# Mutating a minibinder against a bacterial Bro-N domain protein

The target was a bacterial Bro-N domain-containing protein, and the sequence used may represent just one domain of it. Its binding site was a largely helical surface of charged, small and aromatic side chains, bordered by loop and strand residues.

Target sequence: MNNLPQIFTNPKFGEVRSIEIDGKIYFVASDIAKALGYQNTSEAIKYHCKGVAKCYIPTNGGNQEMNVIPEGDIYRLAAKSELPGAEEFESWIFDEVLPTI

The starting design was an 80-residue minibinder that met this site with its first two helices.

Starting sequence: SELRRALVRARAAYGRSAGDNREDYRAVLRAHAAYSDSQRTGESREALRQVQALHERSSGFPPEYQRLLAAMVKELEAEQ

Computed backbone of the complex, before any changes:
Amino acid sequence: MNNLPQIFTNPKFGEVRSIEIDGKIYFVASDIAKALGYQNTSEAIKYHCKGVAKCYIPTNGGNQEMNVIPEGDIYRLAAKSELPGAEEFESWIFDEVLPTI
Amino acid sequence: SELRRALVRARAAYGRSAGDNREDYRAVLRAHAAYSDSQRTGESREALRQVQALHERSSGFPPEYQRLLAAMVKELEAEQ
């Protein structure tokens, strides 16, 4: 049995991986922070996210333990981002990614 | 849903503003984050306090932001 991440790709923002845990949708935190232009993604997640969980995610190099975050933490990261156009990322997530899940 | 439509409209209004209402929009995003958490956890009391407090001081916000806040308050109050 595999709980494989669903991968969403955008030319501007790269890849964002989502995974379902106990019926709830989470996102790989580093994917979100990277897309929002944070230089130190670990620091951004530590200081701004409230619902961080750990999850093993399949990668080409094997399963890796990664931080995953709920939808609300996406908005917290977006609200603190200095990236011009962070609202465009929010639009992509809300209008295209979340409805597909 | 009324809340989903309100969110779409608020984001569109912010996009048209070319950043003029950035701090107000960021406050609304943080309120929405609290709302989103409450829907995941089932614990809506704190989210209601946060969203309601912002809504009460939102008279200078663009109307689309005010409507989104009102929609969130309405949903959260119904959950009490």

All structures and binding outcomes described here were computed, not measured. Each candidate was made by mutating the best design so far and was then compared with it.

## Helix 2 and the start of helix 1

The complex formed with A33L, in binder helix 2, was predicted to be far looser than with the starting design. Ala33 had rested against the target's Gly72 and Arg76, and with leucine no reliable binding pose emerged. A methyl group facing a glycine lets two helices approach closely, and leucine probably did not fit.

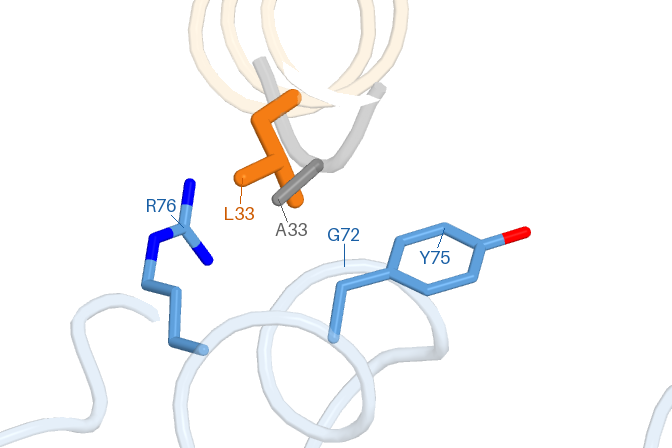
A33L beside target Gly72, Tyr75 and Arg76, with the old side chain gray, the new one orange and target residues blue. Throughout, dashed lines are the polar contacts of just the one model drawn; the description keeps to bonds found in a majority of the models.

The R4Y variant, in helix 1, seemed in the model to bind less strongly. Arg4 had lain against target Phe94, whereas the tyrosine variant could not be placed with confidence. Arginine's flexible, charged side chain may suit this spot better than a rigid ring.

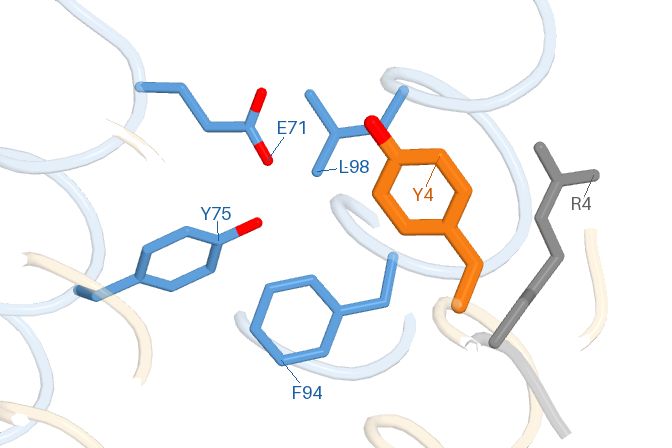
R4Y with target Glu71, Tyr75, Phe94 and Leu98.

The predicted affinity of R40T, in helix 2, came out far behind. Arg40 had packed against the target's Lys24 and Pro70, and threonine left the pose uncertain. A short, branched side chain probably could not span that distance.

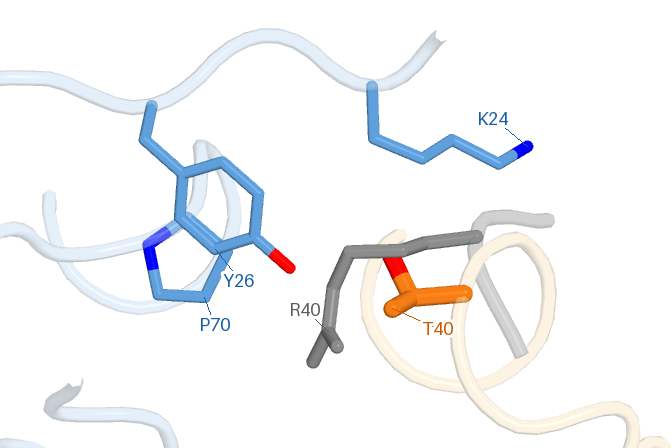
R40T with target Lys24, Tyr26 and Pro70.

With D37N swapped into helix 2, the binder was expected to be much weaker. Asp37 had formed a salt bridge with target Arg76, and the variant had no dependable pose. Asparagine is nearly the same size but neutral, which pointed to the charge as important. The starting design remained the best so far.

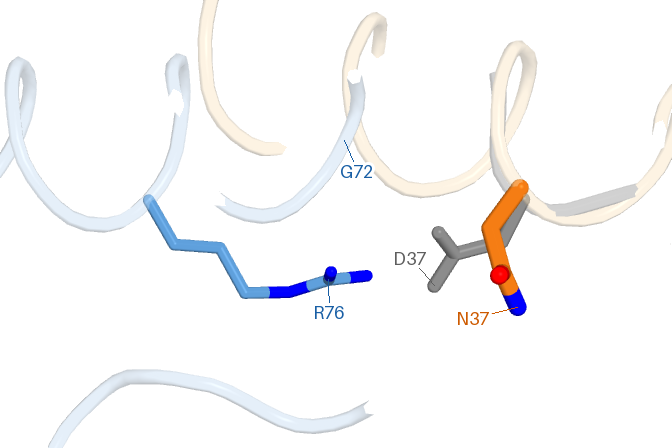
D37N, laid onto the earlier design's pose, with target Gly72 and Arg76.

## The middle of helix 1 and the first half of helix 2

Modelling V8R suggested better binding. Val8, in helix 1, had only grazed the target's Phe94 and Asp95, while arginine reached Asp95 and formed a salt bridge. Length and positive charge apparently turned a marginal position into a useful one. V8R was carried forward.

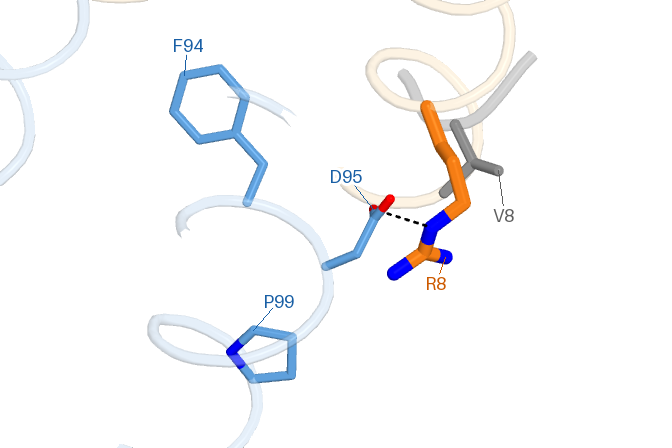
V8R with target Phe94, Asp95 and Pro99.

For L29A, in helix 2, the predicted consequence was a large loss in binding. Leu29 had packed on target Ala79, and no trustworthy pose was found with alanine. Trimming the leucine probably left a gap over this small hydrophobic residue.

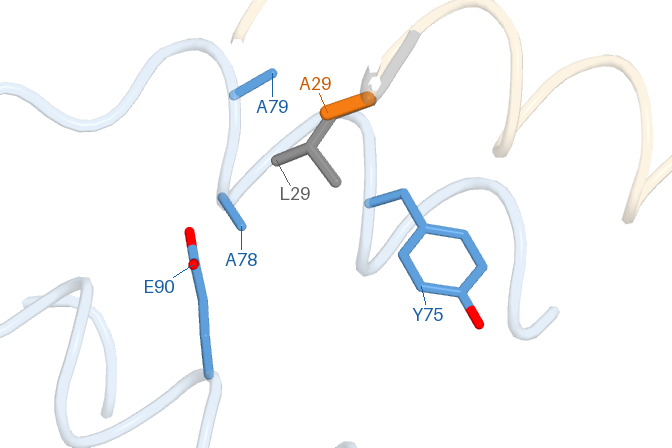
L29A, laid onto the earlier design's pose, with target Tyr75, Ala78, Ala79 and Glu90.

The complex bearing R22K, also in helix 2, was predicted to be tighter. In the best design so far, Arg22 had made little contact with the target's Ser81 and Glu82, but lysine formed a salt bridge with Glu82. Binder Arg11 gained packing on target Glu87, and binder Tyr25 and Leu29 on Glu90, although Arg4 lost a salt bridge to target Glu71. With the charge unchanged, the benefit may have come from a better fit along this stretch. R22K was kept.

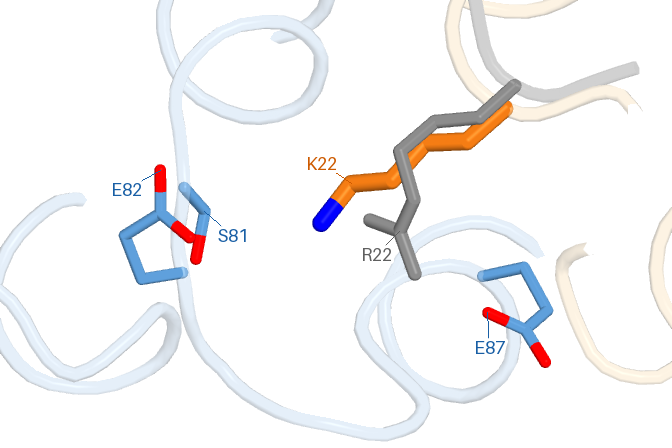
R22K with target Ser81, Glu82 and Glu87.

The L29I variant appeared in the model to bind far less strongly. Leu29 had by now covered the target's Ala78, Ala79 and Glu90, whereas isoleucine touched Tyr75 and Ala79. The packing just gained by binder Arg11 and Tyr25 also disappeared. Isoleucine is as large as leucine but branches nearer the backbone, so shape seemed to matter here along with size.

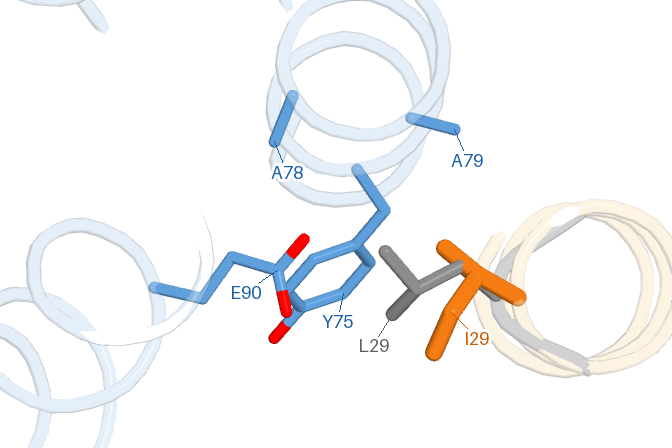
L29I with target Tyr75, Ala78, Ala79 and Glu90.

## Positions along both helices

The computed affinity of the candidate combining R26Y and D37K, both in helix 2, fell far behind. Arg26 had packed on target Ala79 and hydrogen-bonded to its backbone, and Asp37 had paired with target Arg76. The variant gave no credible pose. A lysine facing Arg76 should be repelled, but the two mutations could not be judged separately.

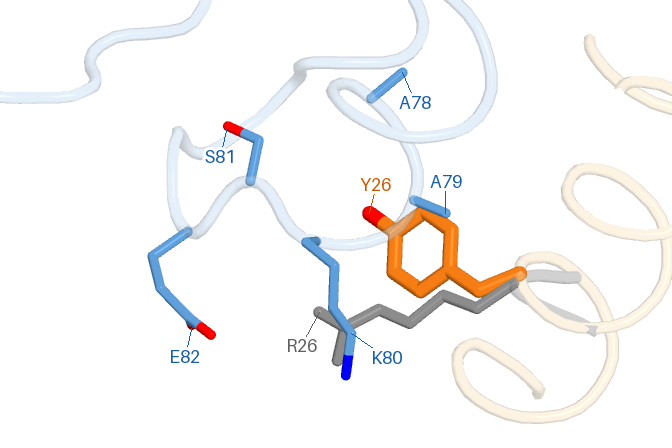
R26Y, laid onto the earlier design's pose, with target Ala78, Ala79, Lys80, Ser81 and Glu82.

Introducing A6L and R30I together gave a binder predicted to be stronger. Position 6, in helix 1, made no lasting contact as either alanine or leucine. In helix 2, Arg30 had only brushed target Ala79, while isoleucine packed on both Ala79 and Arg76. Binder Arg11 also gained a hydrogen bond to target Ser91.

Hydrophobic packing, with one less positive charge near the target's Arg76 and Lys80, was a plausible explanation, although neither mutation was tested alone. Both were carried forward.

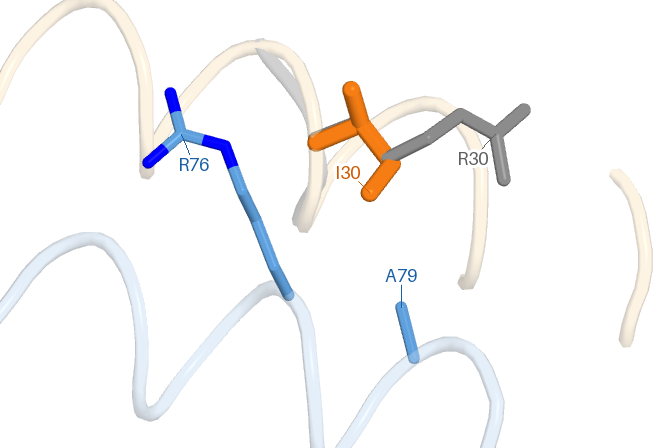
R30I with target Arg76 and Ala79.

Calculations on R11K with S36K suggested poorer binding. In helix 1, Arg11 had packed on the target's Glu87, Glu90 and Ser91, with a salt bridge to Glu90 and a hydrogen bond to Ser91. Lysine kept the hydrogen bond and touched Phe94, but lost the salt bridge and the Glu87 contact.

In helix 2, Ser36 had scarcely met target Glu71 and Gly72, whereas Lys36 packed on Glu71 and Tyr75 and formed a salt bridge with Glu71. Binder Arg40 also reached target Tyr26. The losses at position 11 may have outweighed these additions, or the larger Lys36 may itself have been unfavorable.

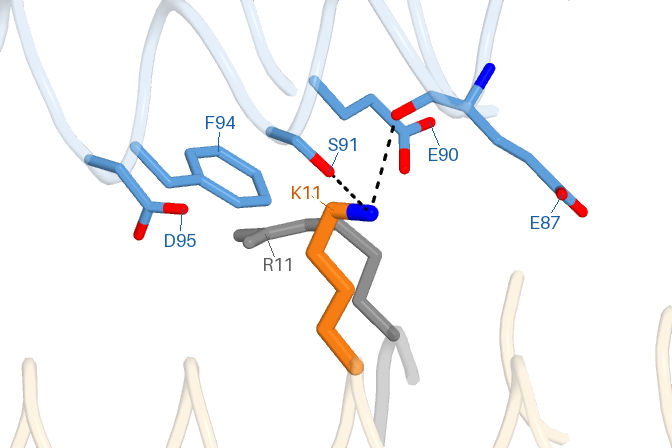
R11K with target Glu87, Glu90, Ser91, Phe94 and Asp95.

Pairing R11N with R40Y made no appreciable difference to predicted binding. Asn11 gave up arginine's salt bridge and its hydrogen bond to target Ser91, but hydrogen-bonded to Glu90 and the Glu87 backbone and packed on Glu87, Ser91 and Phe94. Tyr40 kept the contacts with target Lys24 and Pro70, added Ile25, Tyr26 and Glu71, and hydrogen-bonded to the backbones of Ile25 and Glu71.

Binder Arg4 also picked up target Glu71 and Leu98, and Ala33 touched Tyr75. Both mutations may have been tolerated, or one may have offset the other. The pair was not kept.

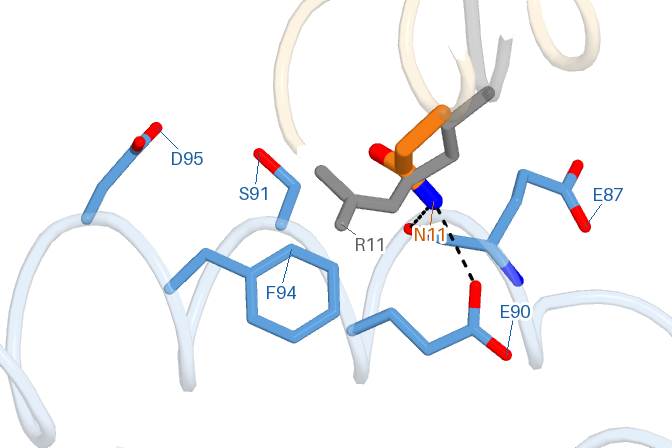
R11N with target Glu87, Glu90, Ser91, Phe94 and Asp95.

The complex with Y25N and R40S, both in helix 2, was predicted to be much looser. Tyr25 had packed on target Glu90 and hydrogen-bonded to it, while asparagine made no stable contact. Ser40 traded arginine's packing on target Lys24 and Pro70 for a backbone hydrogen bond to Lys24. Binder Arg11 lost its hold on Ser91 and its packing on Glu90, though Arg4 and Arg8 gained contacts. Both replacements were probably too short, but their shares of the loss were unresolved.

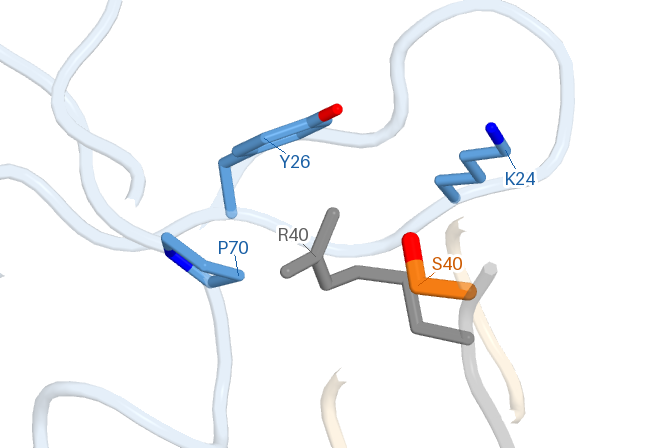
R40S with target Lys24, Tyr26 and Pro70.

## The target's aromatic patch and charged flanks

The L7F variant, in helix 1, was modelled as binding about as strongly as the best design so far. Phenylalanine packed on the target's Tyr75 and Phe94, just as leucine had. Binder Ala33 and Ser36 gained contact with Tyr75, while Arg11 lost target Ser91 and Arg26 lost its salt bridge to Glu82. The patch seemed to accept either hydrophobic residue, and Leu7 was retained.

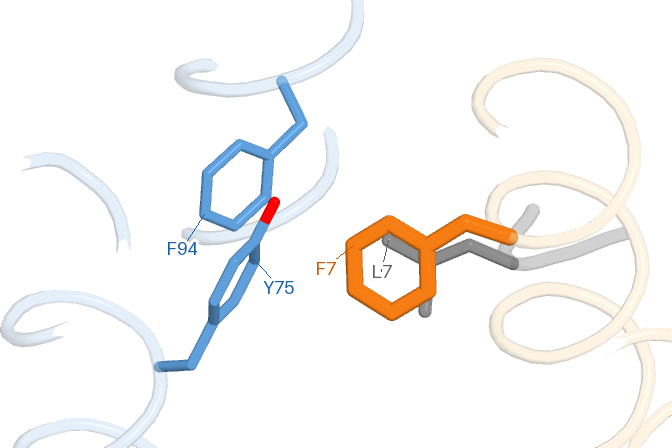
L7F with target Tyr75 and Phe94.

The predicted affinity of D37E came out far behind. Glutamate paired with target Lys24 in place of Arg76, and the binder shifted. New contacts formed, including a salt bridge from binder Arg26 to target Glu90. However, binder Leu7 lost its packing on Tyr75, Arg8 its salt bridge to Asp95, and Arg11 its packing on Glu90. Taken with D37N, this suggested that position 37 needed both aspartate's charge and its short reach.

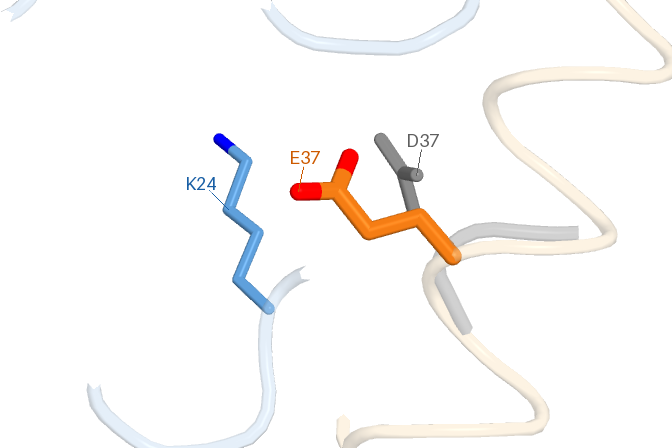
D37E with target Lys24, showing the old binder laid onto the new pose.

With R26K swapped in, the binder was expected to hold the target about as well as before. Lysine preserved the packing on target Ala79 and the salt bridge to Glu82, but lacked arginine's hydrogen bonds to the Ala79 and Ser81 backbones. Binder Ala33 gained contact with target Tyr75 as Leu7 lost it, and Arg11 lost its hydrogen bond to Ser91. The backbone bonds therefore looked dispensable while charge and packing remained. Arg26 stayed.

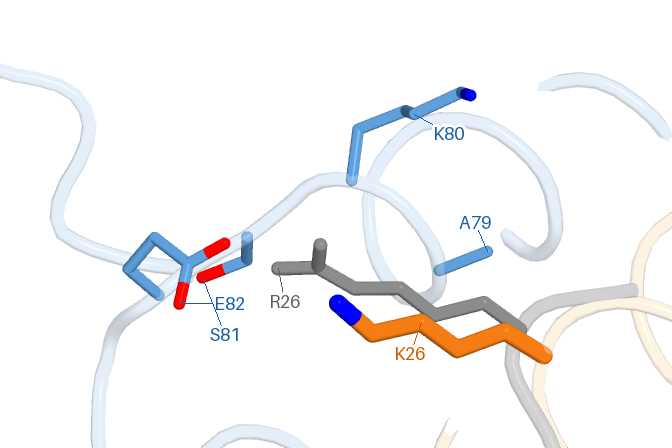
R26K with target Ala79, Lys80, Ser81 and Glu82.

## The resulting interface

The best design overall carried A6L, V8R, R22K and R30I. It was predicted to bind far better than the starting design, and its interface was modelled with confidence.

Final sequence: SELRRLLRRARAAYGRSAGDNKEDYRAVLIAHAAYSDSQRTGESREALRQVQALHERSSGFPPEYQRLLAAMVKELEAEQ

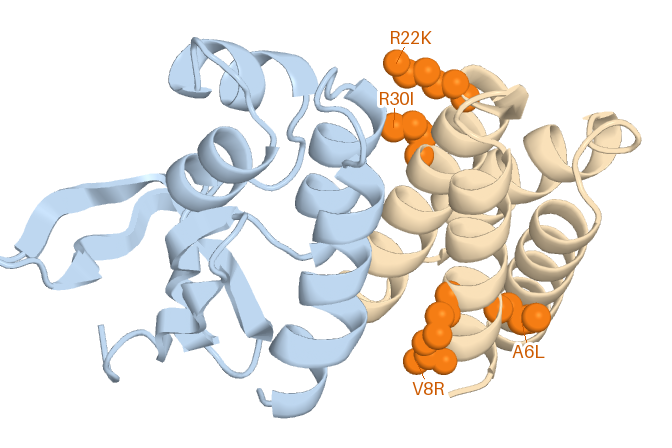
The whole final complex, with the target pale blue, the binder pale orange and side chains that differ from the start as orange spheres.

On helix 2, the predictions favored a close fit: small Ala33 against target Gly72, Leu29 over Ala78 and Ala79, and Asp37 paired with Arg76. Position 40 appeared to need a large side chain reaching target Lys24 and Pro70, either arginine or possibly tyrosine. Ile30 on target Arg76 and Ala79, and Tyr25 on Glu90, also belonged to the favored interface, though neither was tested in isolation.

The target's acidic residues were best met by long, positive side chains, with binder Arg8 at Asp95, and Lys22 and either arginine or lysine at position 26 facing Glu82. Binder Arg11 paired with target Glu90, although a candidate with asparagine there came out even. The aromatic patch of target Tyr75 and Phe94 accepted leucine or phenylalanine at position 7, with binder Arg4 alongside.

The predictions argued against extra bulk at binder position 33, a smaller or beta-branched residue at 29, short side chains at 40, tyrosine at 4, and any change to the charge or length of Asp37.